A tryptophan in a loop of the target, a bacterial inhibitor of cysteine peptidase, is the most distinctive residue of the site addressed by this 79-residue minibinder. Nothing here comes from measurement, as every structure and every effect on binding is predicted.

Target sequence: MRRLALVALLLAAAGTAGCHHRPSFHDPAQPIEVRAGSEFELAMQSNHSTGYEWVLVDSAALGPVRLVAKHYAIPRRNRGANGAGGTERWIFRTDGPGNGVVALAYKRPWETKPPVDSARFRVTVR

Starting binder: GRVRFDPRDLDGLDFLEYIYENAGEDLAESLPPSVYVQRIFLEARGNLSEEEAKRIIMERFDMSEDSFEEFEEFVRERQ

Predicted structure:
Amino acid sequence: MRRLALVALLLAAAGTAGCHHRPSFHDPAQPIEVRAGSEFELAMQSNHSTGYEWVLVDSAALGPVRLVAKHYAIPRRNRGANGAGGTERWIFRTDGPGNGVVALAYKRPWETKPPVDSARFRVTVR
Amino acid sequence: GRVRFDPRDLDGLDFLEYIYENAGEDLAESLPPSVYVQRIFLEARGNLSEEEAKRIIMERFDMSEDSFEEFEEFVRERQ
Repeated sequence: MRRLALVALLLAAAGTAGCHHRPSFHDPAQPIEVRAGSEFELAMQSNHSTGYEWVLVDSAALGPVRLVAKHYAIPRRNRGANGAGGTERWIFRTDGPGNGVVALAYKRPWETKPPVDSARFRVTVR
Repeated sequence: GRVRFDPRDLDGLDFLEYIYENAGEDLAESLPPSVYVQRIFLEARGNLSEEEAKRIIMERFDMSEDSFEEFEEFVRERQ
């Protein structure tokens, strides 16, 4: 009895543990404040089945911010649905105090026409 | 009925859907979609004429003639 209740409590705590250590942002209007030497994530809605993706533009504006990884995932419940969308997770690391901007454009990389969407995240590294 | 996995029946969405569901799932999480579109185009071109592959890709991805020409150059640069 007590062992089952303890397992249920641990599972509930594990369900919230995913909030640890790496903050995640999705709203460009919200300024980002992070410590030097830390990581943060941008979560961007994207539909790779259309040929579109977010791409980094103006890399000189990054300042102390450095791209580490970019991942794309489609929720399992959406796989096999034609045209289903997913999430791009962009992982950044900070090298030192300063200010940076992560500028992203939603486009097909081969097209020279203007992007169909854009986002600029202001980052203050302390 | 329609054969879902016949690569020579590119008039139907079934071939492109098959490529996306089977080859694309392995690649979708690790590669950009430009490479994914390139794989679909090269598979179609390997099974059909270049003109038919072009038409299917332009329709599937809503590409103008200009966009397709840019795509073709993009593909050549990565060969």

At the start, binder residues S34, V37, M63, E70, F71 and F74 gather around target W110, and binder S67 hydrogen-bonds to it. Each design is made from the parent sequence, the best so far, and its substitutions are carried forward only if it improves on that parent.

Design 1, E29R/L31F/F74K, is a large predicted loss for binding. In the parent, loop residue E29 rests on target Y72 and A73, L31 grazes target H48, and F74 in helix 4 lies against target W110. The variant has no reliable bound structure. Trading an aromatic ring for a charge beside the tryptophan may be costly, but that substitution is not tested alone.

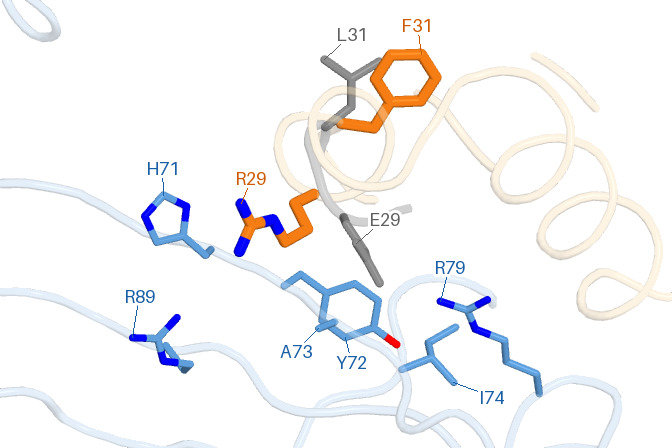
E29R and L31F near target Y72, A73, I74 and R79, with old side chains gray, new ones orange and target residues blue. In every panel, a dashed line is a polar contact in that particular model; some don't hold up in repeat predictions, and the text doesn't count them.

For design 2, V37I/S67E, affinity is estimated to be lower than the parent's. Isoleucine keeps the valine's contact from helix 2 to target W110. In helix 4, glutamate gives up the serine's hydrogen bonds to target W110 and E111 and brings its negative charge close to E111, while binder E70 loses packing on target E111 and T112. A new salt bridge to target K113 apparently cannot compensate.

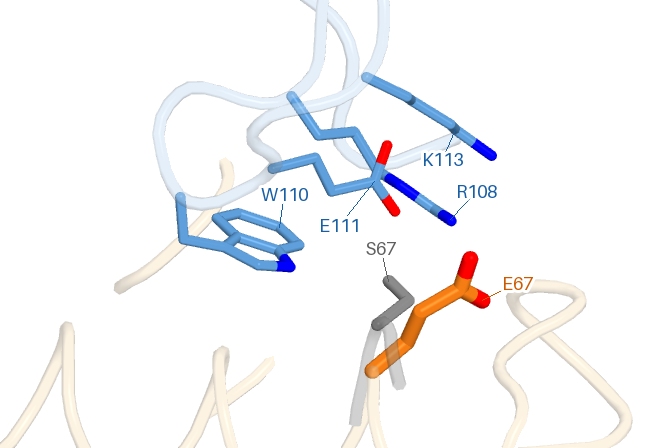
S67E with target R108, W110, E111 and K113.

Design 3, P32Q/F61D/E70Y, is computed to be far worse than the parent sequence. Loop residue P32 only brushes target E53, but F61 in helix 3 sits against target T50, and E70 in helix 4 hydrogen-bonds to target T112. Aspartate may supply too little nonpolar surface, and tyrosine may fit poorly, although the variant cannot be placed well enough to tell.

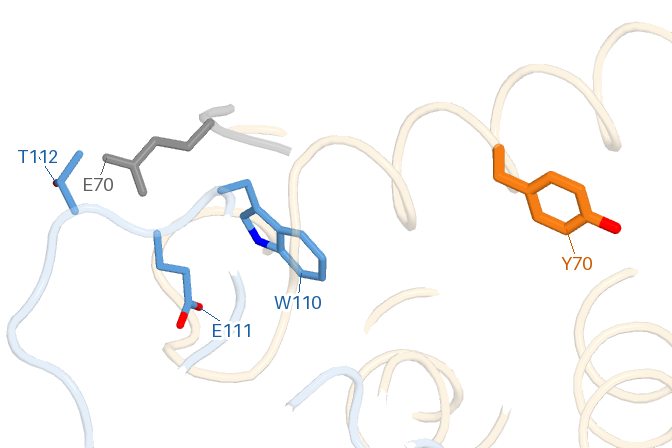
E70Y overlaid on the parent's pose, with target W110, E111 and T112.

Design 4, M63R/F74A, is expected to lose much of its affinity. Both the loop methionine and the phenylalanine originally touch target W110. Putting a charge at one position and a mere methyl at the other probably breaks up the tryptophan's nonpolar surroundings, and no dependable complex emerges.

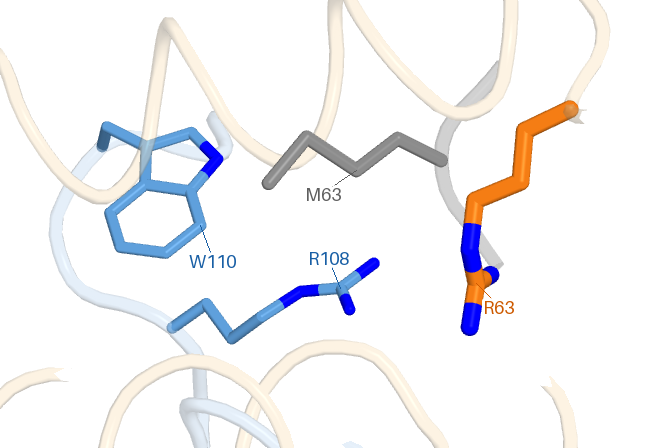
M63R overlaid on the parent's pose, with target R108 and W110.

For design 5, E17D/E29R/E70D, modelled association is disfavored relative to the parent. D17 in helix 1 gains a hydrogen bond to the backbone of target G80, and binder F74 picks up target P109. However, R29 retains only a glancing contact with target Y72, and D70 keeps target W110 but loses E111 and T112. Aspartate, one methylene shorter than glutamate, may not reach the threonine.

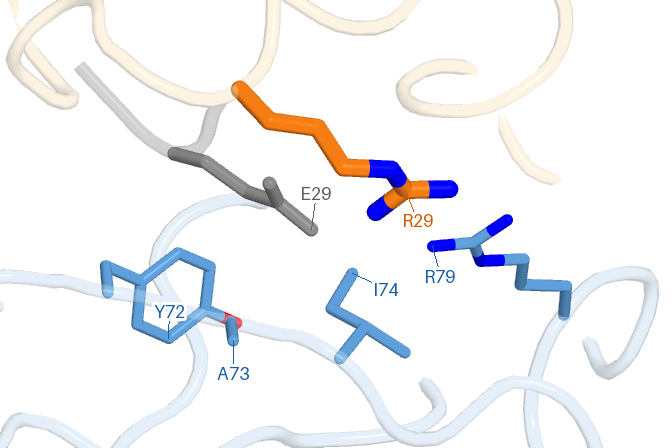
E29R with target Y72, A73, I74 and R79.

Design 6, F61D/M63Y/S67W, is a heavy loss for predicted binding. It removes the ring that meets target T50 and introduces bulky aromatics at two positions bordering target W110. Crowding and loss of the serine's hydrogen bonds are plausible causes, though the variant's own contacts are uncertain.

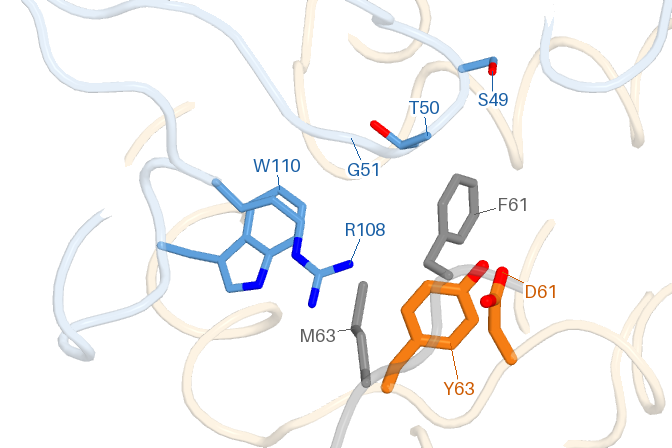
F61D and M63Y overlaid on the parent's pose, with target T50, R108 and W110.

The affinity of design 7, E29R/F61A, is estimated to be far below the parent's. It has no convincing binding mode, whereas design 5, also carrying R29, has one. This suggests, without isolating it, a role for the F61 ring against target T50, since that residue's backbone hydrogen bond to target R108 needs no particular side chain.

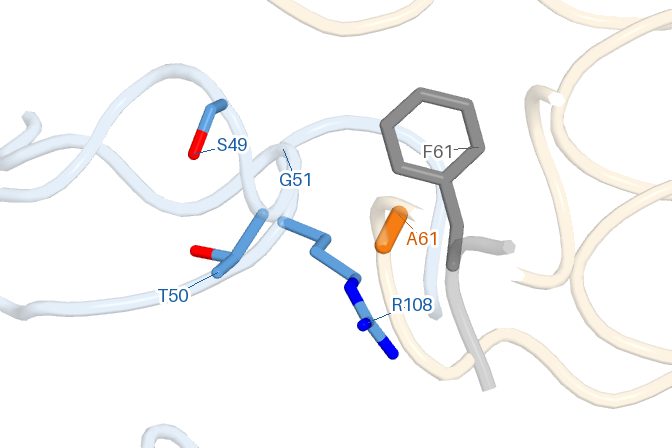
F61A with target S49, T50, G51 and R108.

Design 8, E21Y/E29L/E70R, is predicted to bind worse than the parent sequence. Position 21 in helix 1 has no lasting contact before or after. The binder shifts: L29 meets target I74 instead of Y72 and A73, V37 leaves target W110, and F74 gains target P109. R70 still touches target W110 and T112 but lacks the glutamate's hydrogen bonds, which may contribute to the decline.

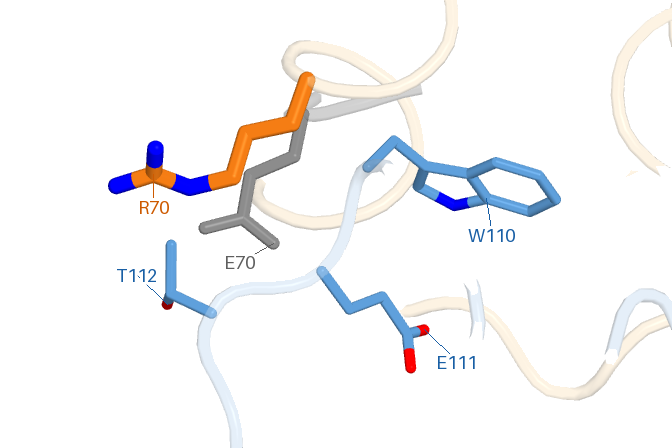
E70R with target W110, E111 and T112.

Design 9, P33A/M63K/E70D, is expected to lose affinity sharply. In the parent, P33 of helix 2 nestles against target H48, G51 and E53. The variant trims this residue, shortens the partner of target T112 and puts a charge in place of the methionine beside target W110. The last change recalls design 4, but without a trustworthy structure the effects cannot be separated.

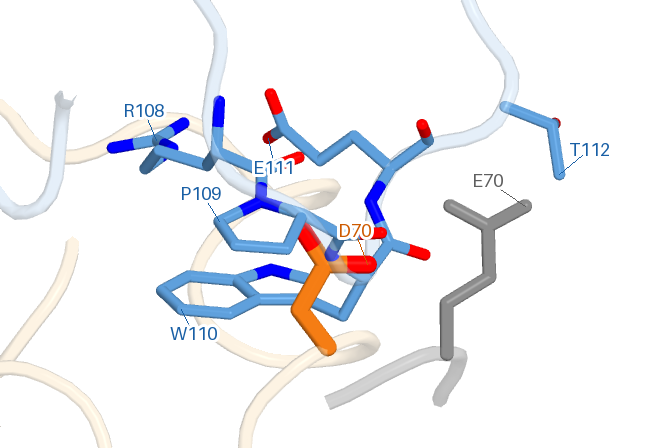
E70D overlaid on the parent's pose, with target W110, E111 and T112.

For design 10, P33E/D62E, computed association is strongly disfavored. The loop substitution D62E is conservative, at a position that scarcely reaches target R108. P33E seems the likelier cause, placing a longer, acidic side chain near target E53, although the bound arrangement is unresolved.

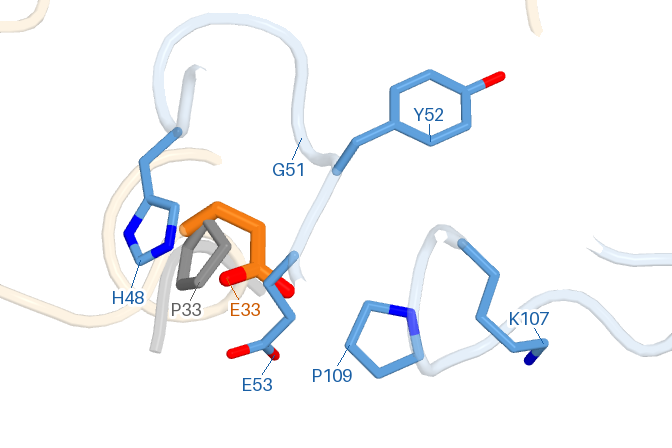
P33E with target H48, G51, Y52 and E53.

Design 11, E21N/P33K/S34V, is a severe predicted loss for binding. Binder position 21 has no steady contact to lose, and the variant finds no clear seat on the target. Lysine may be too long for the space by target G51, while a branched valine may sit awkwardly in helix 2 where serine meets target W110.

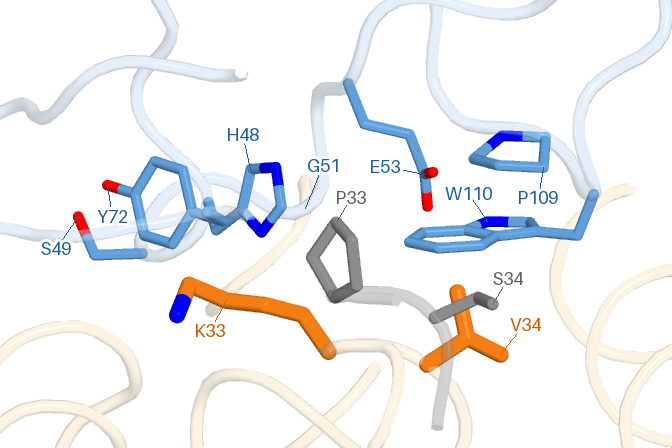
P33K and S34V with target H48, G51, E53 and W110.

For design 12, E17K/M63Q, estimated affinity is much lower than the parent's. E17 only skims target G80, whereas M63 lies against target W110. Glutamine is close to methionine in size but polar, so nonpolar character may be what matters here. No reliable structure is available to confirm this.

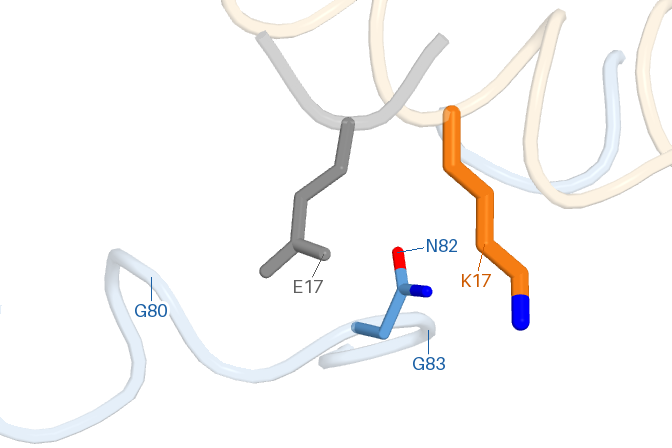
E17K overlaid on the parent's pose, with target G80, N82 and G83.

Design 13, P33L/R60M/F71G, is modelled as far worse than the parent sequence. R60 in helix 3 has only marginal contact with target S49. Leucine adds bulk by target G51, and glycine strips a ring from beside target W110 and may loosen helix 4. Either could explain why the variant has no well-defined position.

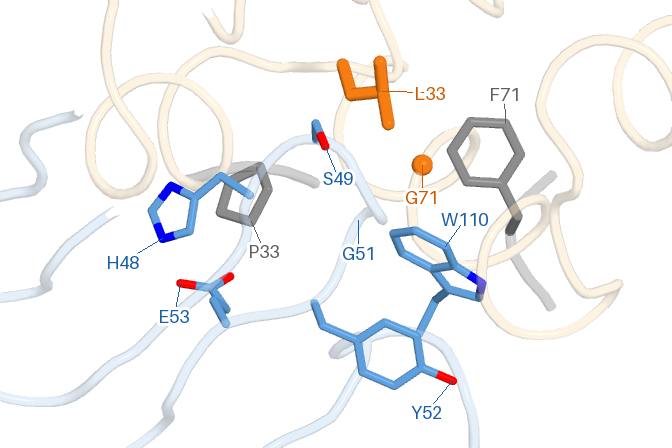
P33L and F71G overlaid on the parent's pose, with target H48, G51, E53 and W110.

Design 14, E21Q/E29M/V37N, is expected to lose a great deal of affinity. It removes two acidic groups, one without a steady partner and one beside target Y72 and A73, and turns a nonpolar neighbor of target W110 polar. Asparagine also suits helices poorly, making V37N a reasonable suspect, though the new contacts cannot be established.

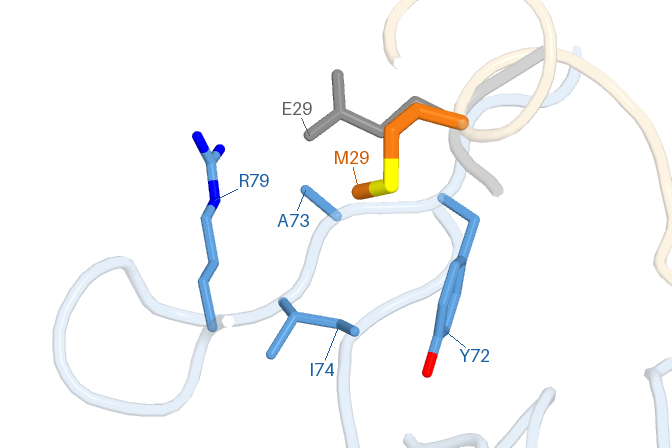
E29M with target Y72, A73, I74 and R79.

For design 15, S30D/P33A, predicted association is favored over that of the parent. Loop position 30, previously without a steady contact, now hydrogen-bonds to the backbone of target Y72. A33 keeps the proline's contacts and adds target Y52, and the backbone of binder L31 gains a hydrogen bond to target H48. A small residue may let this segment settle closer, though neither substitution can be credited alone. Both are carried into the new parent sequence.

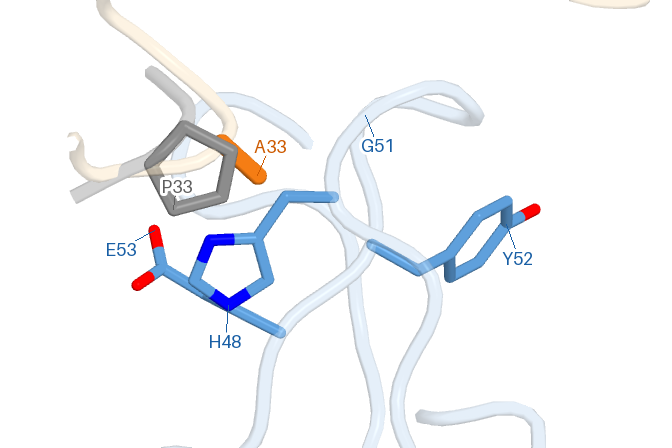
P33A with target H48, G51, Y52 and E53.

Design 16, S34P/F41Y/E70Q, is a predicted gain for binding. Like the serine in the current parent, P34 touches target P109 and W110, and it adds target E53, perhaps also stiffening this part of helix 2. Position 41 in that helix still has no steady contact. Q70 loses packing on target E111 and T112 but keeps W110 and the hydrogen bonds to T112, suggesting that reach matters more than charge. Binder E25 also engages target S49, N82 and the G83 backbone. All three substitutions enter the parent sequence, their separate contributions unknown.

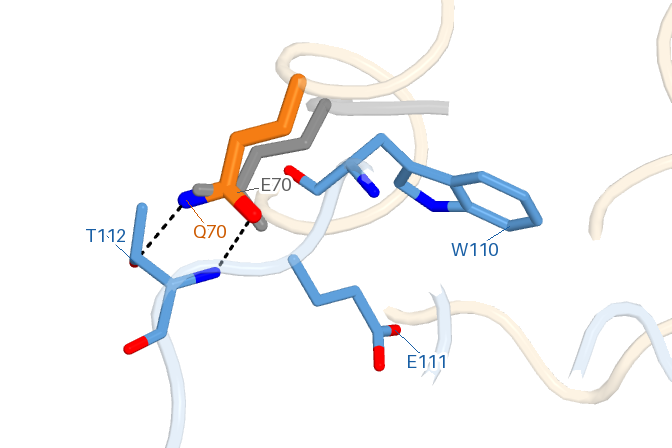
E70Q with target W110, E111 and T112.

The affinity of design 17, E29A/D30F/P34A, is estimated to be far lower than that of this parent. Alanine cannot form the salt bridge that E29 now makes with target R79, and P34A removes the ring lying against target E53, P109 and W110. Binder D30 now bonds to target Y72 backbone to backbone, so its contacts do not explain what phenylalanine would do. The variant's placement is uncertain, and it is set aside.

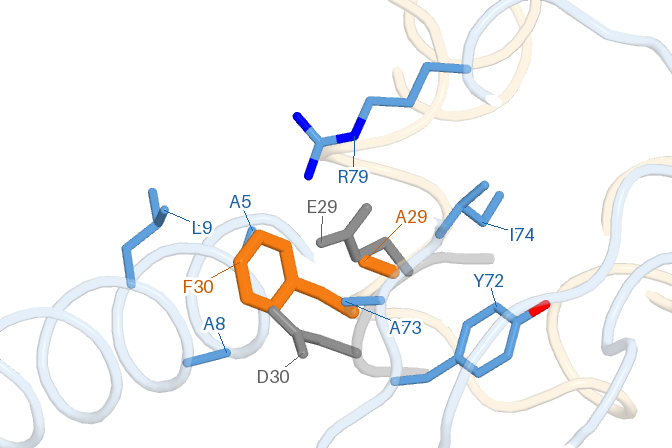
E29A and D30F with target Y72, A73, I74 and R79.

The best overall is design 16, which carries S30D/P33A/S34P/F41Y/E70Q. Its interface is modelled with confidence, and it is predicted to bind far better than the starting binder.

Final sequence: GRVRFDPRDLDGLDFLEYIYENAGEDLAEDLPAPVYVQRIYLEARGNLSEEEAKRIIMERFDMSEDSFEQFEEFVRERQ

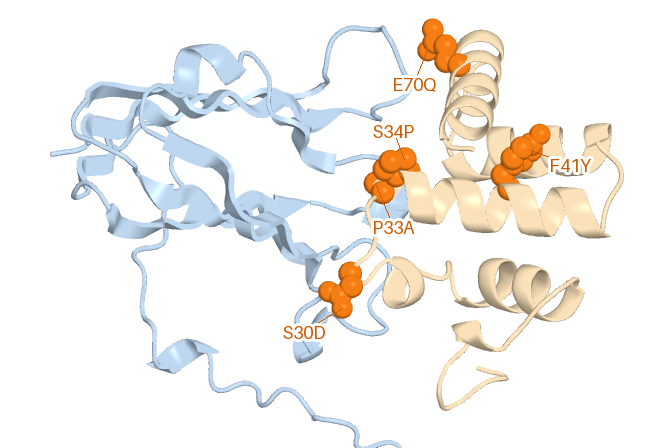
The final complex, with the target pale blue, the binder pale orange and side chains that differ from the start as orange spheres.

The predictions favor a binder that surrounds target W110 with nonpolar side chains, here P34, V37, M63, F71 and F74, and keeps the F61 ring against target T50. At the polar edge, they favor a small hydrogen-bonding residue at binder position 67 and the reach of glutamine or glutamate at 70, for target T112. Elsewhere on the binder, position 33 does best with a compact residue against target H48 and G51, and the loop carrying E29 and D30 supplies a salt bridge to target R79 and backbone pairing with target Y72.

Because every design combines substitutions, these preferences remain inferences. The predictions argue against long side chains at binder position 33, polar or truncated replacements in the nonpolar cluster around the tryptophan, loss of the ring at 61, and an acidic or bulky residue at 67.